Interviewer: What surface does this nanobody cover on its target, thiol reductase thioredoxin from Ligilactobacillus salivarius?

Designer: Mainly a helix near the C-terminus, plus the adjoining loop and strands. Every structure and binding outcome here is computed, with nothing measured.

Interviewer: The target sequence is MYNYFRNYQYKKRIKKCEKLKEISIHQFKDLLNNEKKEFVLLGRPNCIYCRKYLPKIISSLEKNNISAYYLNVEEIPVEEGKEMFDKIKIEWLPSLIWIRSKNKVEILNTYSSSSAISLWLKGTLQLK

The starting nanobody, numbered sequentially along its chain, is EVQLVESGGGLVQAGGSLRLSCVASGITLGTNGMAWYRQPPGNERDWVATIVGSETFYADSVKGRFTVSRDNAKNTLYLQMNSLEPEDTATYYCWDDEHDIWGQGTLVTVSS

The predicted pose of the binder on its target:
Amino acid sequence: MYNYFRNYQYKKRIKKCEKLKEISIHQFKDLLNNEKKEFVLLGRPNCIYCRKYLPKIISSLEKNNISAYYLNVEEIPVEEGKEMFDKIKIEWLPSLIWIRSKNKVEILNTYSSSSAISLWLKGTLQLK
Amino acid sequence: EVQLVESGGGLVQAGGSLRLSCVASGITLGTNGMAWYRQPPGNERDWVATIVGSETFYADSVKGRFTVSRDNAKNTLYLQMNSLEPEDTATYYCWDDEHDIWGQGTLVTVSS
């Protein structure tokens, strides 16, 4: 019951954020395959750290007027997710990533301070 | 004129060390934040390290080997690079968040 309420608040915050656009696994694969230089937030409602760090991440996106996609990893078939995340070396959630090329992403530790997240977003976006 | 100028690059053998400097002119380095990025030959520019206040953050590929710091008295940002690998070969750029300016880069070549 407590986790249900927190999951609801998490999902609502994702939907309300104009700087986040939720995407499907198919759309995420398209971004990777077409080597689209974009930020993507990986997370899930049942993740305590995803719920804890989401407000900080959203605040950094909004303050800097920077957009990112959001992928809910709970919606990914287990085998497909394991293969994909092993290839791009995603080992934990939440992960904020920058797509470099088909099999390469840059990952920022989302436990970083709001200032560090903002600096990374601003500097890395200029590489687009 | 406001400029960032990197120096300290060069040729070094694998396992070696280099210290890069980024000297600011026309501005005083702030505490909001600065970062190092690098561009390997034929590749995209990548994030390396960030310093904001007294906090430092590193890309996984350099964690434990590289240290970012700054010296306010010298208006200089540093990158200490230890245990260098051929994959560290790149042009290294400093970036200042407050003024949104980049340096021209300094080339580091790590031979096997």

In this first template, the nanobody's Thr50 packs against target Leu119, and its Asp100 hydrogen-bonds to target Gln126. Which way does T50M/D100W move binding?

Designer: Downward, the prediction says, so the template stays. No reliable pose emerges. Both replacements are bulkier and may crowd the helix, but their effects can't be separated.

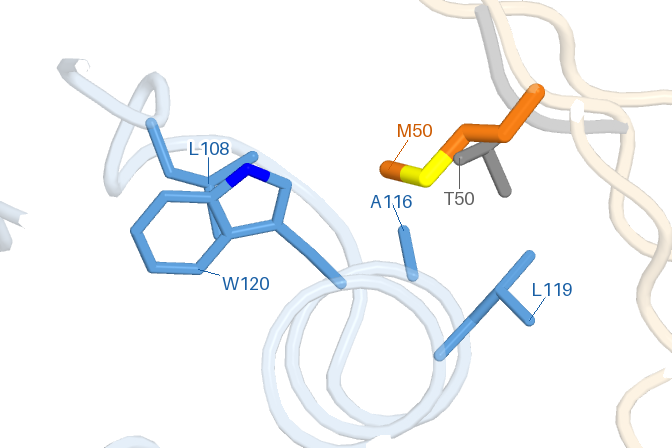
T50M near target Leu119 and Trp120, with the old side chain gray, the new one orange and target residues blue. Throughout, dashed lines are the polar contacts of just the one model drawn; the text goes by what most predictions agree on, which may be fewer bonds.

Interviewer: Phe57, in CDR2, rests on target Ser112 and Ala116. Would F57Y help or hurt?

Designer: Neither, really, in the model, and it isn't kept. Tyrosine preserves the packing and adds hydrogen bonding to target Ser113, perhaps only repaying the cost of taking its hydroxyl out of water.

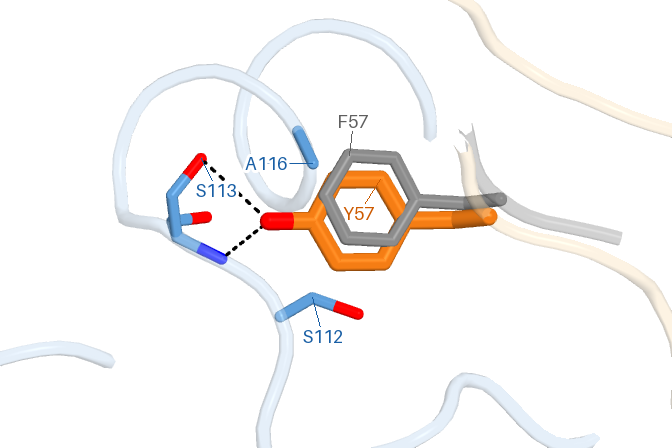
F57Y beside target Ser112, Ser113 and Ala116.

Interviewer: N32M/F57S replaces that same ring, along with CDR1's Asn32, which has no lasting target contact. Is this the better binder?

Designer: Yes, predicted far better, and it becomes the template. Met32 makes no stable contact either, and Ser57 only grazes Ser112 and Ala116. The nanobody's Glu55 gains a hydrogen bond to the backbone of target Ser113, while its Glu44 loses packing on target Lys37. Removing the ring may let CDR2 settle, though Met32 could contribute indirectly.

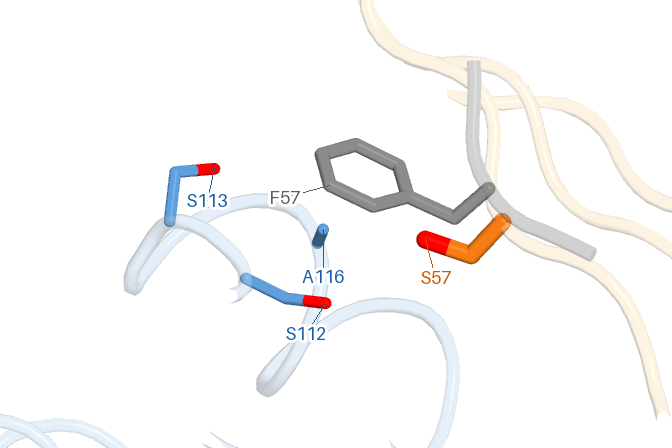
F57S beside target Ser112, Ser113 and Ala116.

Interviewer: The nanobody's Gly33 just brushes target Leu119. How would you categorise G33R?

Designer: Strongly affinity-reducing, as computed, with no dependable pose. There is probably no room for arginine so close to the helix.

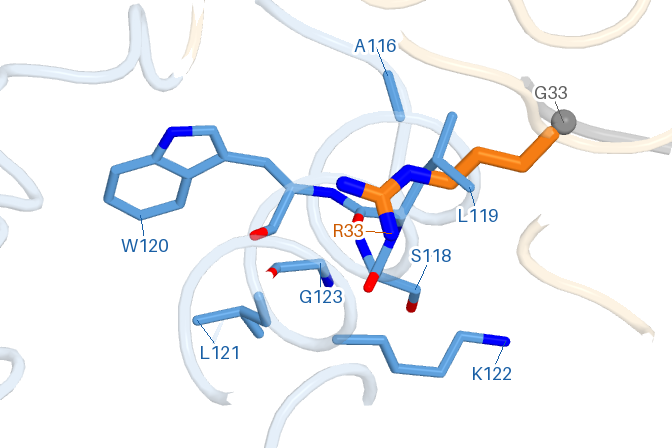
G33R laid onto the template's pose, near target Leu119, Trp120 and Lys122.

Interviewer: Ala59, in CDR2, lightly touches target Glu106. Which direction does A59I take us?

Designer: Predicted binding deteriorates. Isoleucine's contact with Glu106 is just as faint, so the contacts don't explain the drop.

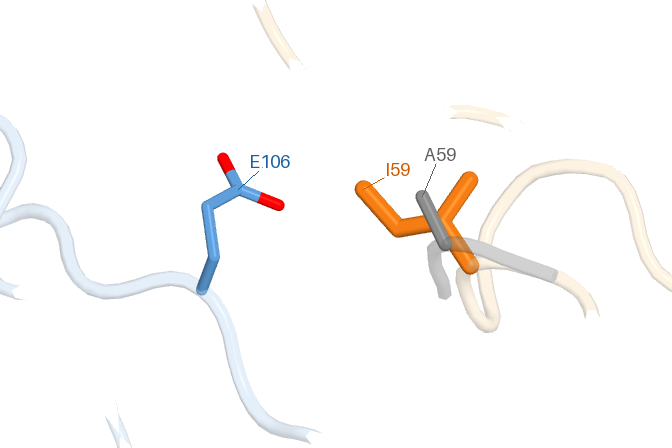
A59I beside target Glu106.

Interviewer: In CDR3, Trp95 lies across target Leu119, Lys122 and Gly123, and Asp100 bonds to Gln126. Does W95I/D100N help or hurt?

Designer: It is expected to hurt badly, and the pose becomes uncertain. Isoleucine probably can't cover the helix as a broad ring does, although the accompanying mutation clouds the cause.

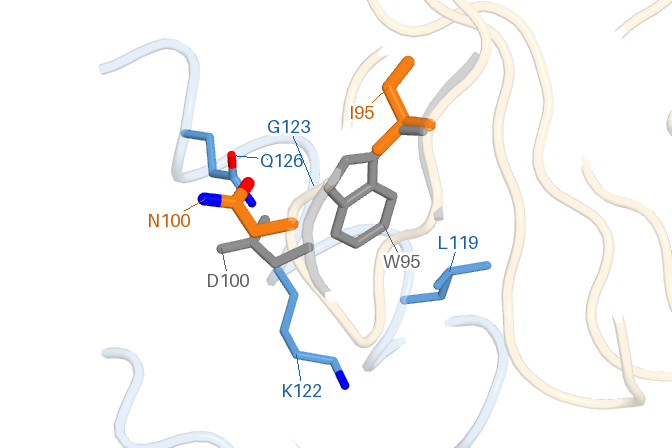
W95I/D100N laid onto the template's pose, near target Leu119, Lys122, Gly123 and Gln126.

Interviewer: V52I/D100N changes that Gln126 partner along with CDR2's Val52, which packs on target Ser115 and Ala116. Is it predicted to bind better?

Designer: No, far worse, without a trustworthy pose. Both mutations are conservative, and the cause is unclear.

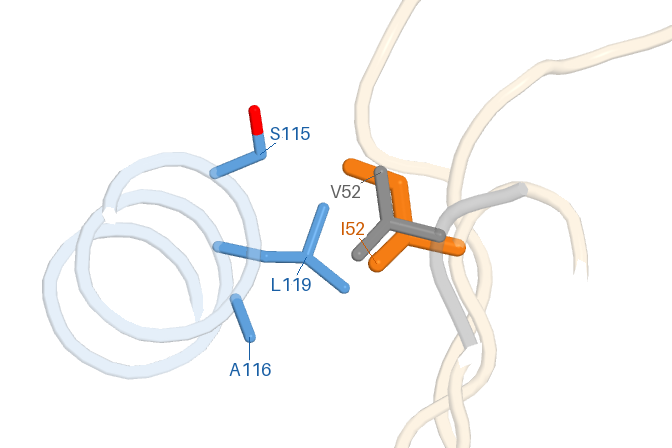
V52I near target Ser115, Ala116 and Leu119.

Interviewer: Glu55 packs on target Ser113 and hydrogen-bonds to its side chain and backbone. What category does E55D fall into?

Designer: Affinity-reducing, by prediction. Aspartate retains only the side-chain bond. The nanobody's Val52 shifts from Ala116 to Leu119, and its Ser57 gains a bond to Ser112. The shorter side chain seems to fit Ser113 less closely.

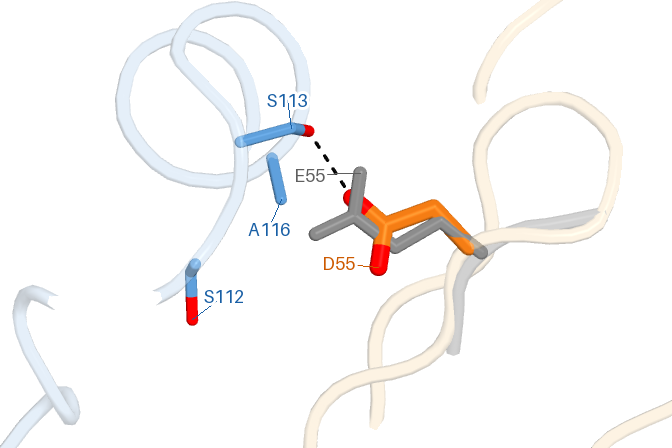
E55D near target Ser112, Ser113 and Ala116.

Interviewer: Glu98, in CDR3, has no regular partner on the target. Which way does binding go with E98K?

Designer: Upward in the model, making this the template. Lys98 has no regular partner either, so contacts can't account for the gain.

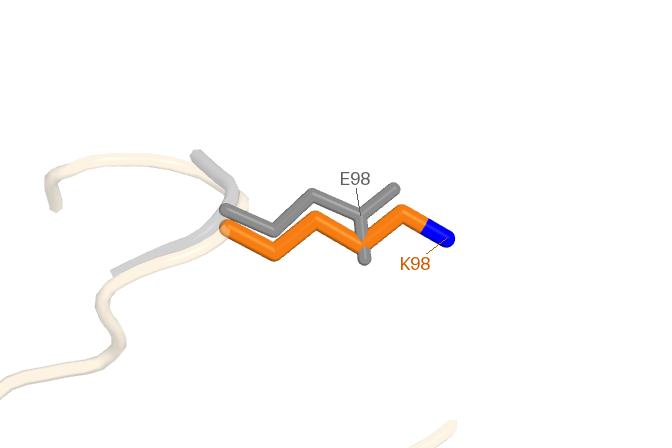
E98K, with no target residue close enough to be drawn.

Interviewer: The nanobody's Ser57 skims target Leu108, Ser112 and Ala116, and Asp100 still bonds to Gln126. Would S57N/D100N help or hurt?

Designer: Help, the prediction says, and both mutations join the template. Asn57 packs on Leu108 and hydrogen-bonds to Ser112, while Asn100 keeps the Gln126 bond. Asparagine's reach may suit that loop's edge, but neither mutation is isolated.

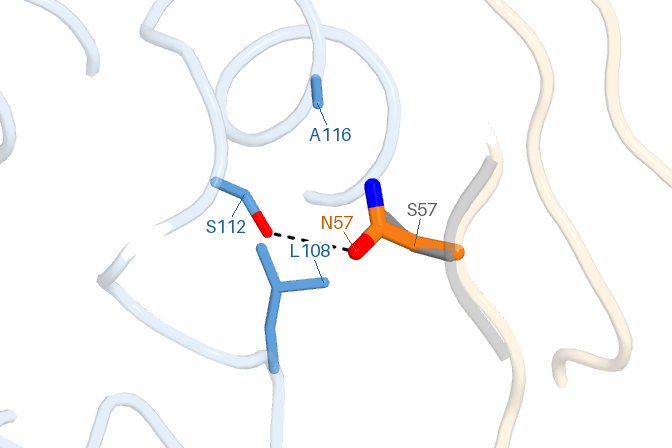
S57N beside target Leu108, Ser112 and Ala116.

Interviewer: CDR3's Asp97 packs on target Leu119 and forms a salt bridge with Lys122. D97Y/N100D replaces it and reverts the Gln126 partner. A better binder?

Designer: No, predicted much worse, with no convincing pose. Earlier templates accommodate Asp100, so suspicion falls on tyrosine, which adds bulk and removes the charge facing Lys122.

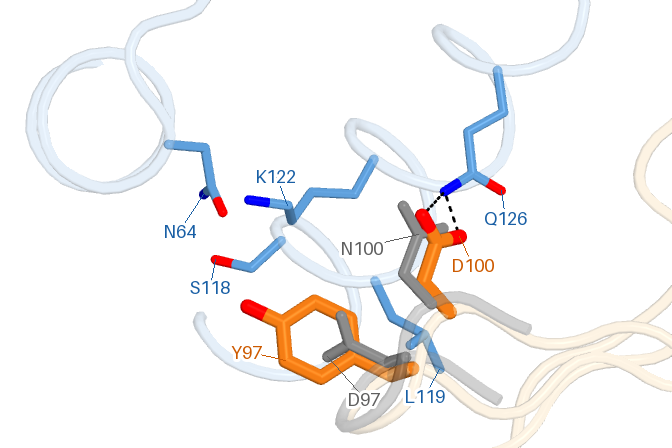
D97Y/N100D near target Leu119, Lys122 and Gln126.

Interviewer: Gly33 grazes target Leu119, and Val52 rests on Ser115 and Ala116. How do you classify G33L/V52W?

Designer: As sharply affinity-reducing in the calculation, which finds no secure pose. Either enlargement could push the nanobody off the helix.

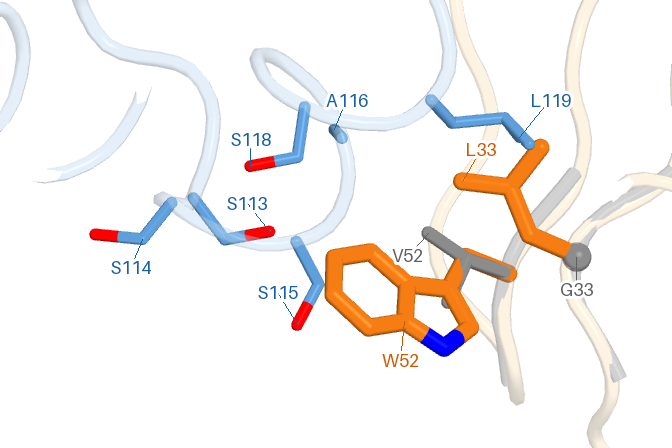
G33L/V52W laid onto the template's pose, near target Ser115, Ala116 and Leu119.

Interviewer: In the current template, Glu55 still packs against and bonds to target Ser113. What direction does E55D take here?

Designer: Modelled binding deteriorates again. This time the backbone bond survives too, but the packing is still lost. That shared loss suggests glutamate's extra methylene matters.

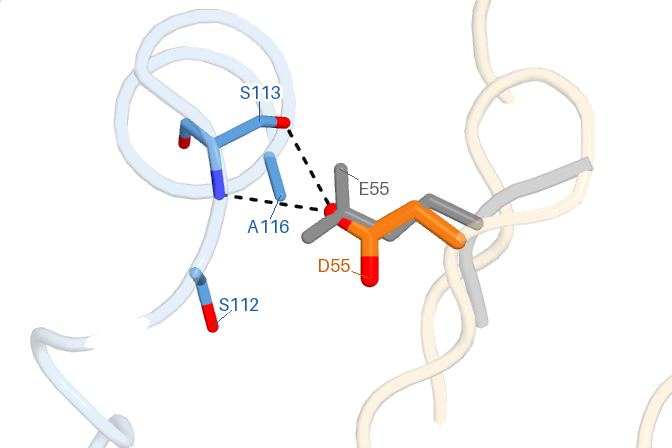
E55D beside target Ser112, Ser113 and Ala116.

Interviewer: CDR1's Leu29 has no consistent target contact, while Val52 sits on Ser115 and Ala116. Does L29I/V52I help or hurt?

Designer: Neither, as predicted, so the template stands. Ile29 remains uninvolved, and Ile52 extends its packing to Leu119 without evident benefit.

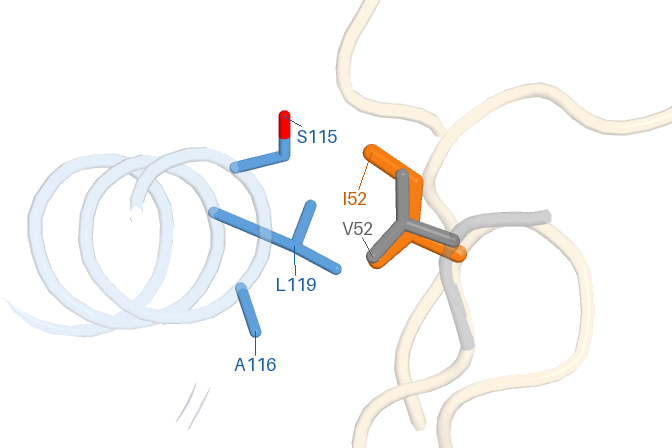
V52I beside target Ser115, Ala116 and Leu119.

Interviewer: G33R/D97Y changes the glycine near target Leu119 and the aspartate paired with Lys122. Does it come out ahead?

Designer: No, predicted binding is far weaker and the pose unresolved. G33R does comparable damage alone, so this says little about Tyr97.

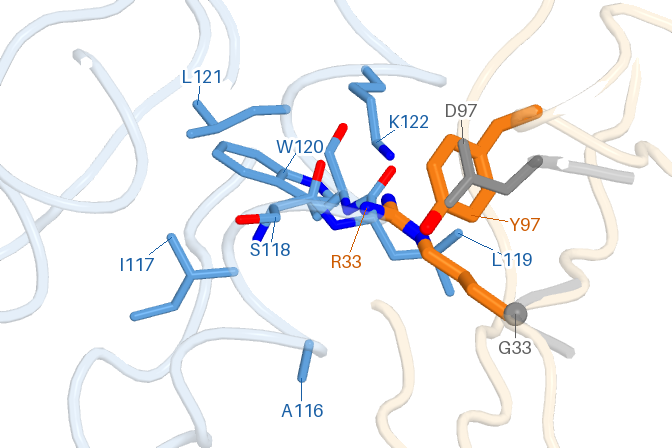
G33R/D97Y laid onto the template's pose, near target Leu119, Trp120 and Lys122.

Interviewer: Glu55 holds target Ser113, and Trp95 covers Leu119, Lys122 and Gly123. Which category fits E55Q/W95Q?

Designer: Heavily affinity-reducing, the model says, with no credible pose. Losing the ring is a plausible cause, as with W95I, but removing Glu55's charge may matter too.

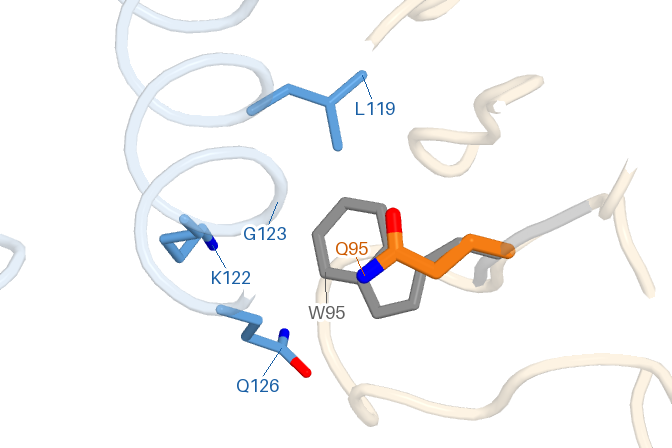
W95Q laid onto the template's pose, near target Leu119, Lys122, Gly123 and Gln126.

Interviewer: And V52I alone, at the valine against target Ser115 and Ala116: up or down?

Designer: No directional change is predicted, and valine stays. Isoleucine again reaches Leu119, so an extra methyl seems tolerated. Since this template carries Asn100, the earlier V52I/D100N result may depend on the surrounding sequence.

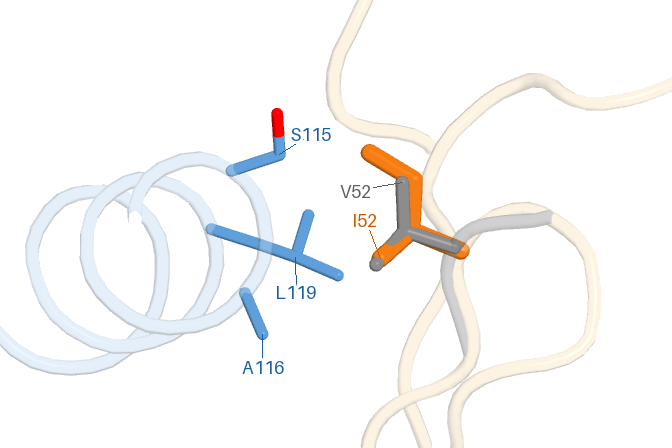
V52I next to target Ser115, Ala116 and Leu119.

Interviewer: E55D/N100I alters the residues hydrogen-bonded to target Ser113 and Gln126. Help or hurt?

Designer: Hurt, severely, in the prediction, leaving no well-defined pose. E55D alone costs less, so isoleucine probably adds to the damage, since its side chain can't hydrogen-bond to Gln126.

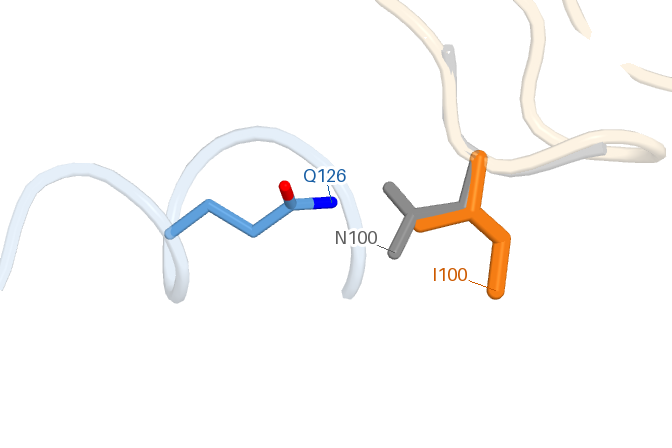
N100I laid onto the template's pose, beside target Gln126.

Interviewer: Which design is best overall?

Designer: The one carrying N32M/F57N/E98K/D100N relative to the start. It is predicted to bind far better, with a confidently modelled interface.

Its sequence is EVQLVESGGGLVQAGGSLRLSCVASGITLGTMGMAWYRQPPGNERDWVATIVGSETNYADSVKGRFTVSRDNAKNTLYLQMNSLEPEDTATYYCWDDKHNIWGQGTLVTVSS

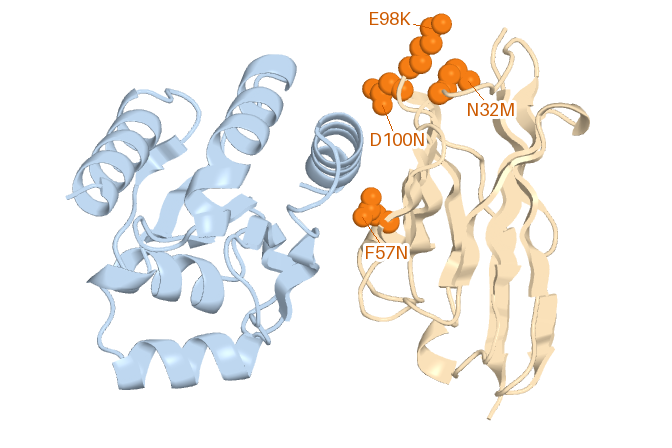
The final complex, with the target pale blue, the nanobody pale orange and side chains differing from the start as orange spheres.

Interviewer: So what does this target want from a binder?

Designer: The modelled interface leans on the nanobody's framework, whose contacting residues go unvaried here. Tyr37 packs on target Gly123, Thr124 and Leu127 and hydrogen-bonds to Thr124. Trp47 covers target Glu106, Leu108 and Trp120, Arg45 meets Leu127, and Trp102 holds Gln126. Glu44 and Asp46 form salt bridges with target Lys37 and Arg100.

Along the helix, the predictions favor glycine at nanobody position 33, compact side chains at 50 and 52, tryptophan at 95, and aspartate at 97 facing Lys122. At the edges, they favor glutamate at 55 for Ser113, a modest polar residue at 57 near Ser112, and a small hydrogen-bonding residue at 100 for Gln126. Met32 and Lys98 accompany gains without steady contacts. The predictions argue against crowding the helix, shortening Glu55, putting isoleucine at 59, or trading the polar partners of Lys122 and Gln126 for hydrophobic bulk, though several of these lessons rest on paired mutations.